The starting design was an 88-residue helical minibinder directed at a bacterial DUF985 domain-containing protein. All structures and outcomes described here were predicted by a model, not measured experimentally.

Target sequence: MDPQKLVEHFSMSPHPEGGFFAETYRSQGAIPADALPGFGGTRNFSTGILFLLRRGEYSHLHRLKQDEMWHFYLGAPLRLAIVRPDGTAEEILLGQDVLNGQYLQYTVPGGCWFGATPAEGSDFALVGCTVAPGFDFADFEMADPDVLGQTFPHAAGLVREFC

Starting binder sequence: QKKTKEELYAELIDLFEKFLEKIKDEKEKELLKELIKVVKSDEAYRNQVINAFEFILSFPNVTPKKIVKYFMPKFKRYKLRKERKKNQ

A model of the two together, with the target as the first chain:
Amino acid sequence: MDPQKLVEHFSMSPHPEGGFFAETYRSQGAIPADALPGFGGTRNFSTGILFLLRRGEYSHLHRLKQDEMWHFYLGAPLRLAIVRPDGTAEEILLGQDVLNGQYLQYTVPGGCWFGATPAEGSDFALVGCTVAPGFDFADFEMADPDVLGQTFPHAAGLVREFC
Amino acid sequence: QKKTKEELYAELIDLFEKFLEKIKDEKEKELLKELIKVVKSDEAYRNQVINAFEFILSFPNVTPKKIVKYFMPKFKRYKLRKERKKNQ
Repeated sequence: MDPQKLVEHFSMSPHPEGGFFAETYRSQGAIPADALPGFGGTRNFSTGILFLLRRGEYSHLHRLKQDEMWHFYLGAPLRLAIVRPDGTAEEILLGQDVLNGQYLQYTVPGGCWFGATPAEGSDFALVGCTVAPGFDFADFEMADPDVLGQTFPHAAGLVREFC
Repeated sequence: QKKTKEELYAELIDLFEKFLEKIKDEKEKELLKELIKVVKSDEAYRNQVINAFEFILSFPNVTPKKIVKYFMPKFKRYKLRKERKKNQ
């Protein structure tokens, strides 16, 4: 399957960090600020995107205040790398081979650093990402490579690759 | 309502220069000065930065500080990758 045809079909936009995305859902309901301590404002109930990474592209390490659920749809299995606040790190594969350790869904808890790249074997991976409360860039933080390498020495290889 | 690329560029440079006056840490100040210089001199990098800035401005809760804190680590990554290519 040609990833460019998928980008055109779903009317996806280039993502600032690489790959392509389209917001497919934004709940029109709003959670008032006083019900969301630490968010600094209102948020929609939930948001969802389609996200496409081509071979060799990365979603570089970042974190959100919200939990983010990843959903595998098409293409190569997707490597999803996670570094927890306590410095423990893991990597999972999103993919269709569910009886051999791949996940159809995986939730990154809020406050974890995470990044992604397609595994070898295909030209792309297409996934969904859902965020609740709904995504706002105010809740997003890009990893500083100097700081993370010093903070999480046991995850240095993962930080080096995904930063 | 939609801003032109020229308007976005001018707004972003103004935002960076105003924030530069507030920074006390000399290493951070020099990094932001260098970022401004590269955005002004490298058209390809400028276009990436302007596209990211336009996306970020679409969100209602973002502040100037959050914008600078996004672009500075991103620029560190750009510099590291450019340095690795020169050493190959």

The binder's third helix lay against the target's Pro16, Phe21 and Phe137, and the following loop covered target residues 135 to 137. Its fourth helix crossed the target's Phe140 and Met142, presenting basic side chains to Glu17, Asp144 and Asp146. Each mutant was compared with the parent sequence, the best design up to that point. Mutated positions always belong to the binder.

## Mutant 1

Phe59Leu/Asn61Leu/Tyr70Phe/Lys76Arg altered residues across the interface. Phe59 had covered target residues 135 to 137, while Asn61 and Tyr70 hydrogen-bonded to the target's Asp136 and Glu17, respectively. Lys76 formed salt bridges with its Asp144 and Asp146. Binding was expected to fall sharply relative to the parent sequence. The mutant could not be placed reliably on the target, leaving the cause unresolved.

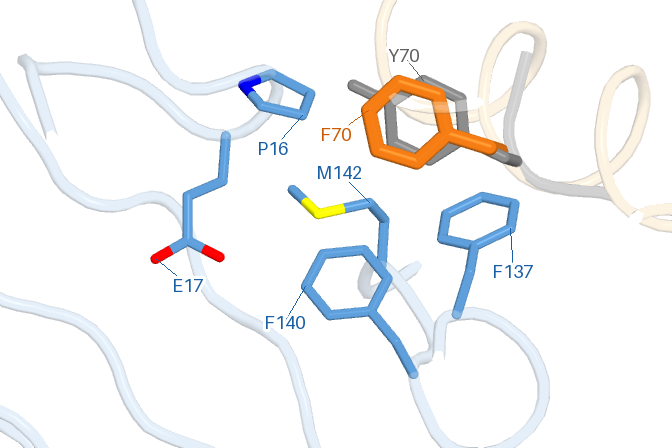
Tyr70Phe near the target's Glu17, Phe137 and Met142, with the old side chain gray, the new one orange and target residues blue. The close-ups each come from a single predicted structure, whose polar contacts are dashed; some don't hold up in repeat predictions, and the text doesn't count them.

## Mutant 2

Asn51Asp/Phe59Tyr changed Asn51, which had no stable target contact, and the loop ring lying against the target's Phe135, Asp136 and Phe137. Predicted binding improved, and the mutant became the parent sequence. Tyr59 kept those contacts, while Asp51 made none. The binder's Phe55 now reached the target's Phe137, and its Asn61 gained a backbone hydrogen bond to the target's Asp136. The loop may have seated better, but neither mutation could be credited alone.

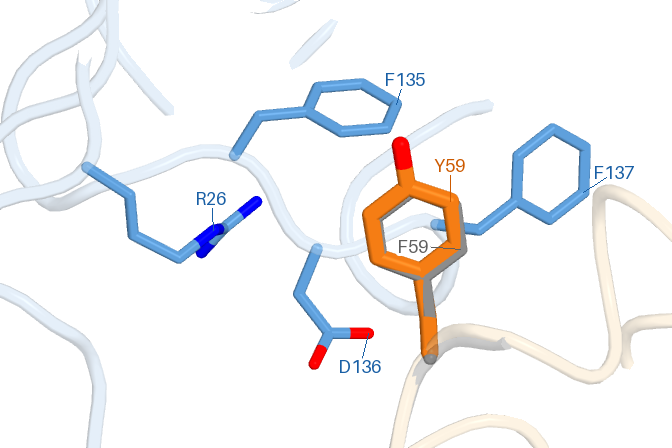
Phe59Tyr beside the target's Phe135, Asp136 and Phe137.

## Mutant 3

Val62Leu/Tyr70Ala replaced a loop valine touching the target's Phe137 and the fourth-helix tyrosine contacting its Glu17, Phe137, Phe140 and Met142. The pair appeared to impair modelled binding severely. Leu62 and Ala70 touched only the target's Phe137, and hydrogen bonds disappeared elsewhere. A methyl group probably could not fill the ring's place on this hydrophobic patch.

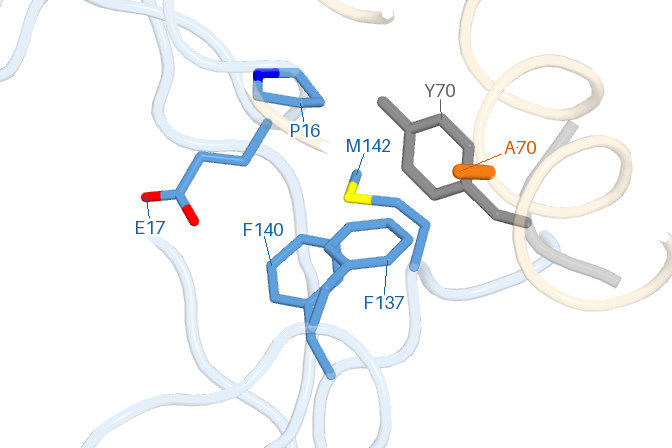
Tyr70Ala with the target's Glu17, Phe137, Phe140 and Met142.

## Mutant 4

Tyr70Phe/Met72Arg removed the hydroxyl that bonded to the target's Glu17 and charged a position with no stable target contact. Of the two designs, the parent sequence was the better predicted binder. Phe70 kept the hydrophobic contacts and added the target's Pro16, Arg72 engaged nothing, and the binder's Arg84 left the target's Arg160. Either the lost hydrogen bond or an indirect effect of Arg72 could have contributed.

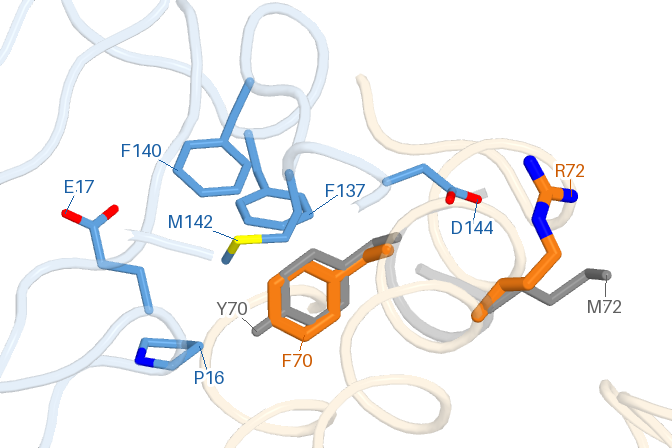
Tyr70Phe and Met72Arg with the target's Pro16, Glu17, Phe140 and Asp144.

## Mutant 5

Tyr70Leu/Lys76Tyr replaced the ring on the hydrophobic patch and the lysine paired with the target's Asp144 and Asp146. With both in place, binding was expected to decrease greatly. Leu70 reached the target's Phe137 and Phe140 but not Glu17 or Met142, and Tyr76 found no lasting partner. Reduced coverage and the lost salt bridges were both plausible causes.

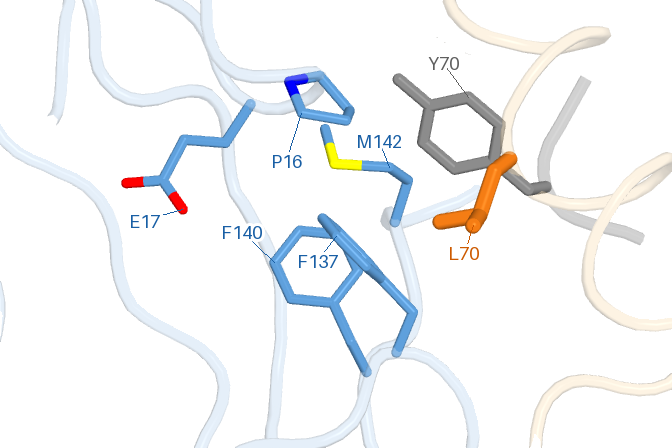
Tyr70Leu with the target's Glu17, Phe137, Phe140 and Met142.

## Mutant 6

Asn61Asp/Pro73Tyr changed the loop asparagine bonded to the target's Asp136 and a fourth-helix proline resting on its Met142 and Asp144. Predicted binding held, and the parent sequence was retained. Asp61 formed a salt bridge with the target's Arg43 but lay near the like-charged Asp136, so attraction and repulsion may have cancelled. Tyr73 added contact with the target's Ala143.

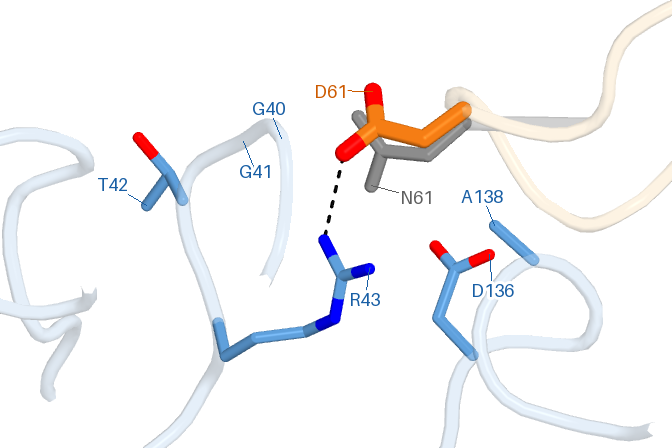
Asn61Asp near the target's Arg43 and Asp136.

## Mutant 7

Phe55Leu/Arg84Glu replaced a third-helix ring touching the target's Pro16, Phe21 and Phe137, and an arginine bonded to the backbone of its like-charged Arg160. The pair appeared to have little effect on computed binding and was not kept. Leu55 retained the target's Pro16 and Phe21, whereas Glu84 made no stable contact. The lost interactions were probably peripheral.

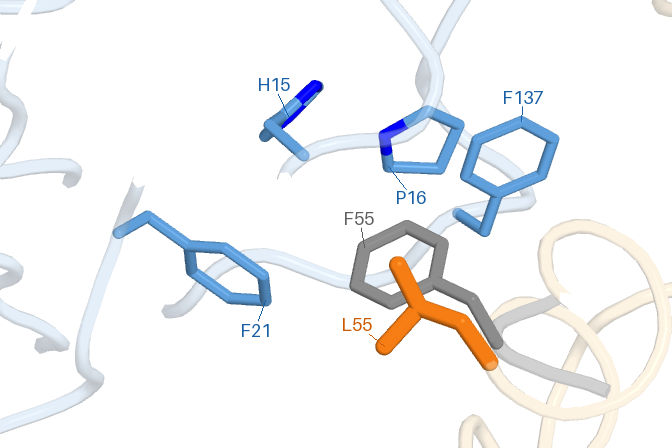
Phe55Leu with the target's Pro16, Phe21 and Phe137.

## Mutant 8

Asn61Asp/Arg77Asn changed the partner of the target's Asp136 and a fourth-helix arginine that paired with its Glu17 and touched His60, Met142 and Cys163. Neither this mutant nor the parent sequence was clearly the better predicted binder, so the parent stayed. Asp61 had no stable contact this time. Asn77 bonded to the target's Ala143 backbone and touched Pro145 and Cys163, perhaps compensating for the lost salt bridge.

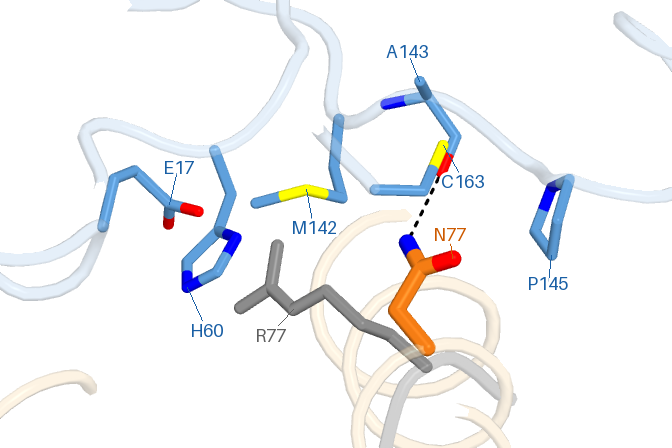
Arg77Asn with the target's Glu17, Ala143, Pro145 and Cys163.

## Mutant 9

Asn61Leu/Tyr70Leu put leucines in place of the hydrogen-bonding partners of the target's Asp136 and Glu17. Binding was expected to drop far below that of the parent sequence. Leu61 lay against the target's Arg43 and Asp136, charged residues poorly suited to a nonpolar side chain. Leu70 touched only the target's Phe140, again suggesting that this patch needed a ring.

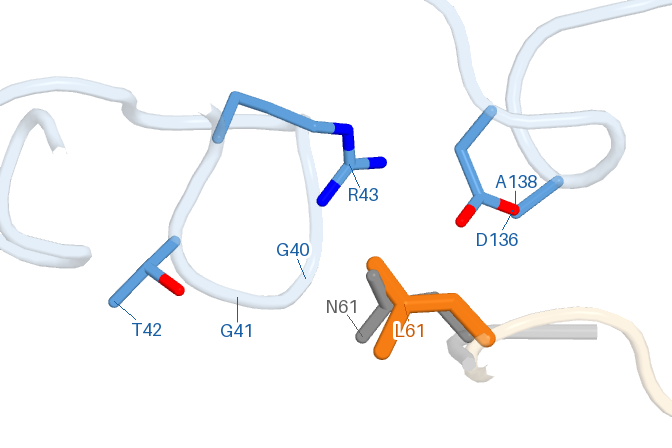
Asn61Leu near the target's Arg43 and Asp136.

## Mutant 10

Pro60Tyr/Arg84Tyr replaced a loop proline that grazed the target's Asp136 and the arginine beside its Arg160. Predicted binding worsened greatly. Tyr60 remained marginal, Tyr84 made no stable contact, and the gains at the binder's Phe55 and Asn61 from mutant 2 vanished. Because Arg84 had been replaceable in mutant 7, losing the proline's constraint on the loop was a possible cause.

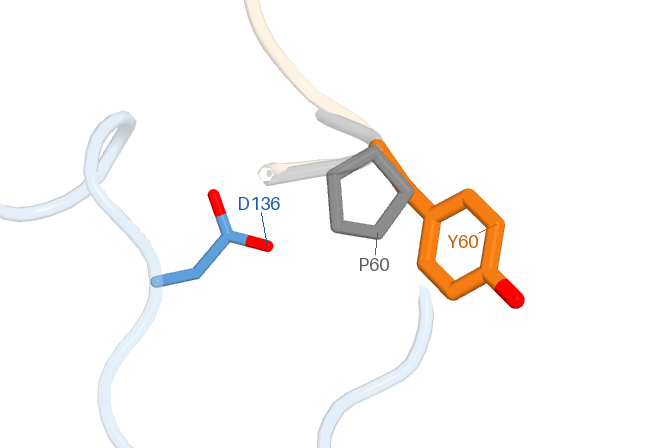
Pro60Tyr beside the target's Asp136.

## Mutant 11

Glu21Lys/Tyr70Phe/Pro73Asn/Lys74Phe combined a first-helix position lacking stable target contact with a cluster in the fourth helix. Tyr70 and Lys74 had both engaged the target's Glu17, Lys74 also bonded to its Pro16 backbone, and Pro73 touched its Met142 and Asp144. The set appeared to improve modelled binding and became the parent sequence.

Phe70 and Phe74 both contacted the target's Pro16, and Asn73 hydrogen-bonded to its Met142 backbone. The binder's Arg77 now bonded to the target's Pro16 and Glu17 backbone, while Lys21 stayed out of contact. These gains may have outweighed the lost interactions with the Glu17 side chain. The contrast with mutant 4 suggested that the value of Phe70 depended on its neighbors.

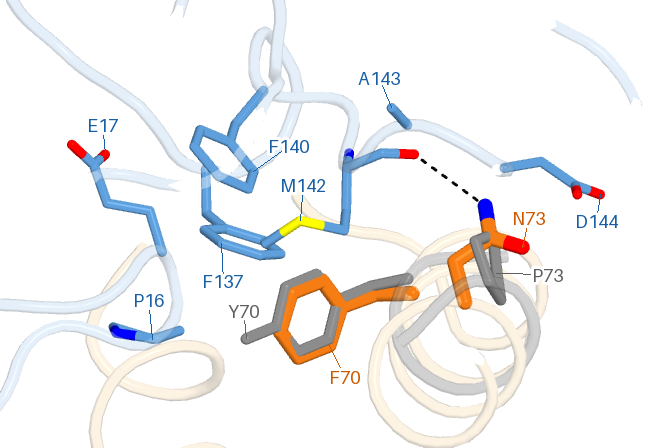
Tyr70Phe and Pro73Asn with the target's Pro16, Phe140, Met142 and Asp144.

## Mutant 12

Phe74Leu/Arg77Lys replaced the ring on the target's Pro16 and the arginine bonded to its Pro16 and Glu17 backbone. The parent sequence was predicted to be the better binder. Leu74 only brushed the target's Pro16, and Lys77 bonded to the target's Leu61 backbone instead. Loosening both holds on the Pro16 loop probably accounted for the decline.

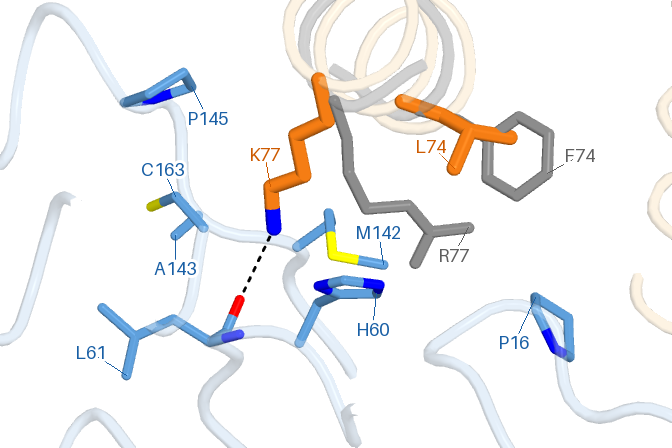
Arg77Lys and Phe74Leu with the target's Pro16, Leu61 and Met142.

## Mutant 13

Tyr59Phe/Arg77Thr removed the hydroxyl from the ring over target residues 135 to 137 and shortened the arginine that reached the Pro16 loop. Binding was expected to stay level, and the parent sequence remained. Phe59 made the same contacts, suggesting that the ring mattered more than its hydroxyl. Thr77 touched the target's His60 and Met142 without the arginine's backbone hydrogen bonds.

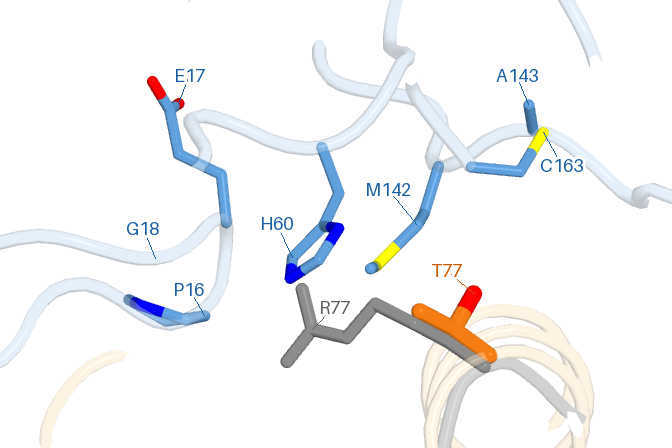
Arg77Thr with the target's Pro16, Glu17, His60 and Met142.

## Mutant 14

Phe74Trp/Arg77Leu again altered the fourth-helix pair engaging the target's Pro16. Predicted binding held steady, and the mutations were not carried forward. Trp74 touched that proline and hydrogen-bonded to its backbone, while Leu77 met the target's Met142, Pro145 and Cys163. With mutants 12 and 13, this suggested that Arg77 was replaceable when position 74 stayed aromatic.

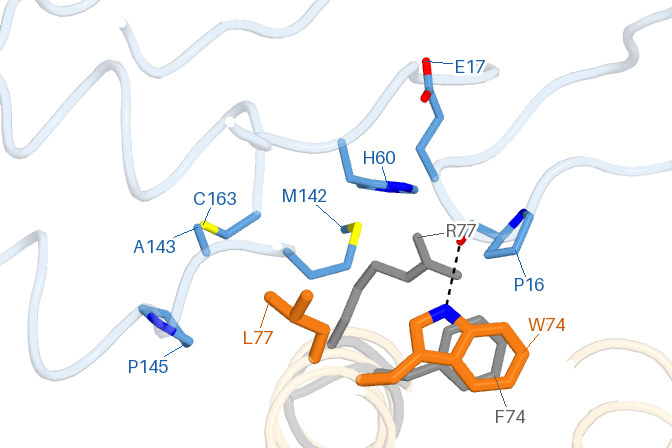
Arg77Leu and Phe74Trp with the target's Pro16, Met142, Pro145 and Cys163.

## Mutant 15

Pro60Ala/Asn61Asp/Lys66Pro/Asn73Leu changed the loop pair beside the target's Asp136, the lysine bonded to its Ala138 and Phe140 backbone, and the asparagine bonded to its Met142 backbone. The combination appeared to impair computed binding and was discarded. Ala60, Asp61 and Pro66 made no stable contacts, and Leu73 touched target residues 142 to 144 without a hydrogen bond. The combined loss of hydrogen-bond donors was a likely cause.

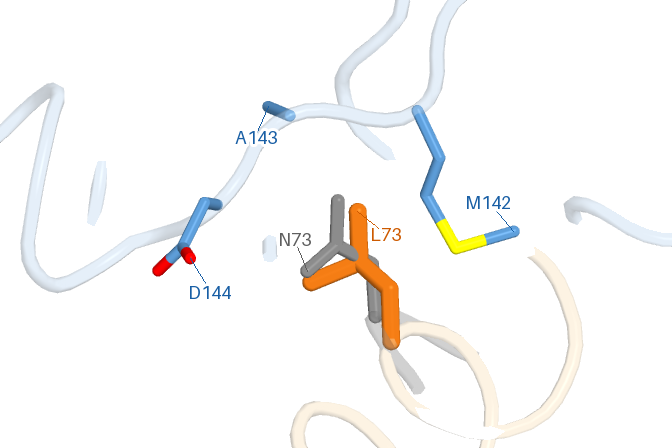
Asn73Leu with the target's Met142, Ala143 and Asp144.

## Final design

Mutant 11 was the best design overall, carrying Glu21Lys/Asn51Asp/Phe59Tyr/Tyr70Phe/Pro73Asn/Lys74Phe. It was predicted to bind far better than the starting design, with a confidently modelled interface.

Final binder sequence: QKKTKEELYAELIDLFEKFLKKIKDEKEKELLKELIKVVKSDEAYRNQVIDAFEFILSYPNVTPKKIVKFFMNFFKRYKLRKERKKNQ

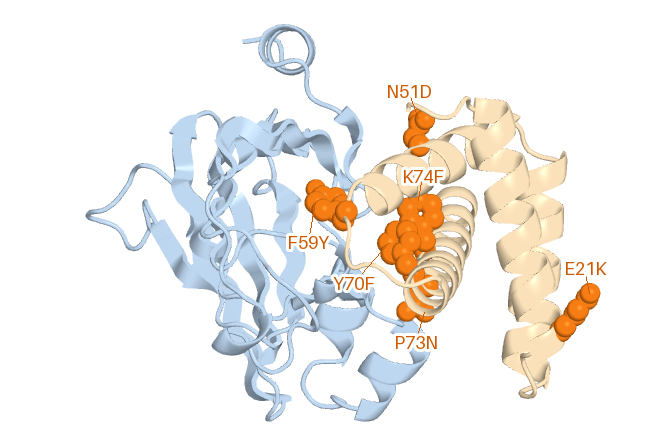
The final complex, with the target pale blue, the binder pale orange and side chains differing from the start as orange spheres.

The predictions favored aromatic side chains at binder position 70, over the target's Phe137, Phe140 and Met142, at 74 against its Pro16, and at 59 along its residues 135 to 137. Around these rings, they favored donors to the target's backbone at binder positions 66 and 73, a lysine at 76 facing the target's Asp144 and Asp146, and Pro60 followed by a polar residue in the binder's loop. Binder position 55 accepted leucine, and 77 accepted several side chains.

The clearest thing to avoid was alanine or leucine at binder position 70, which always accompanied a large predicted loss. Leucine at 61 or 74 and replacement of Pro60, Lys66 or Lys76 were also disfavored, although each was tested only alongside other mutations.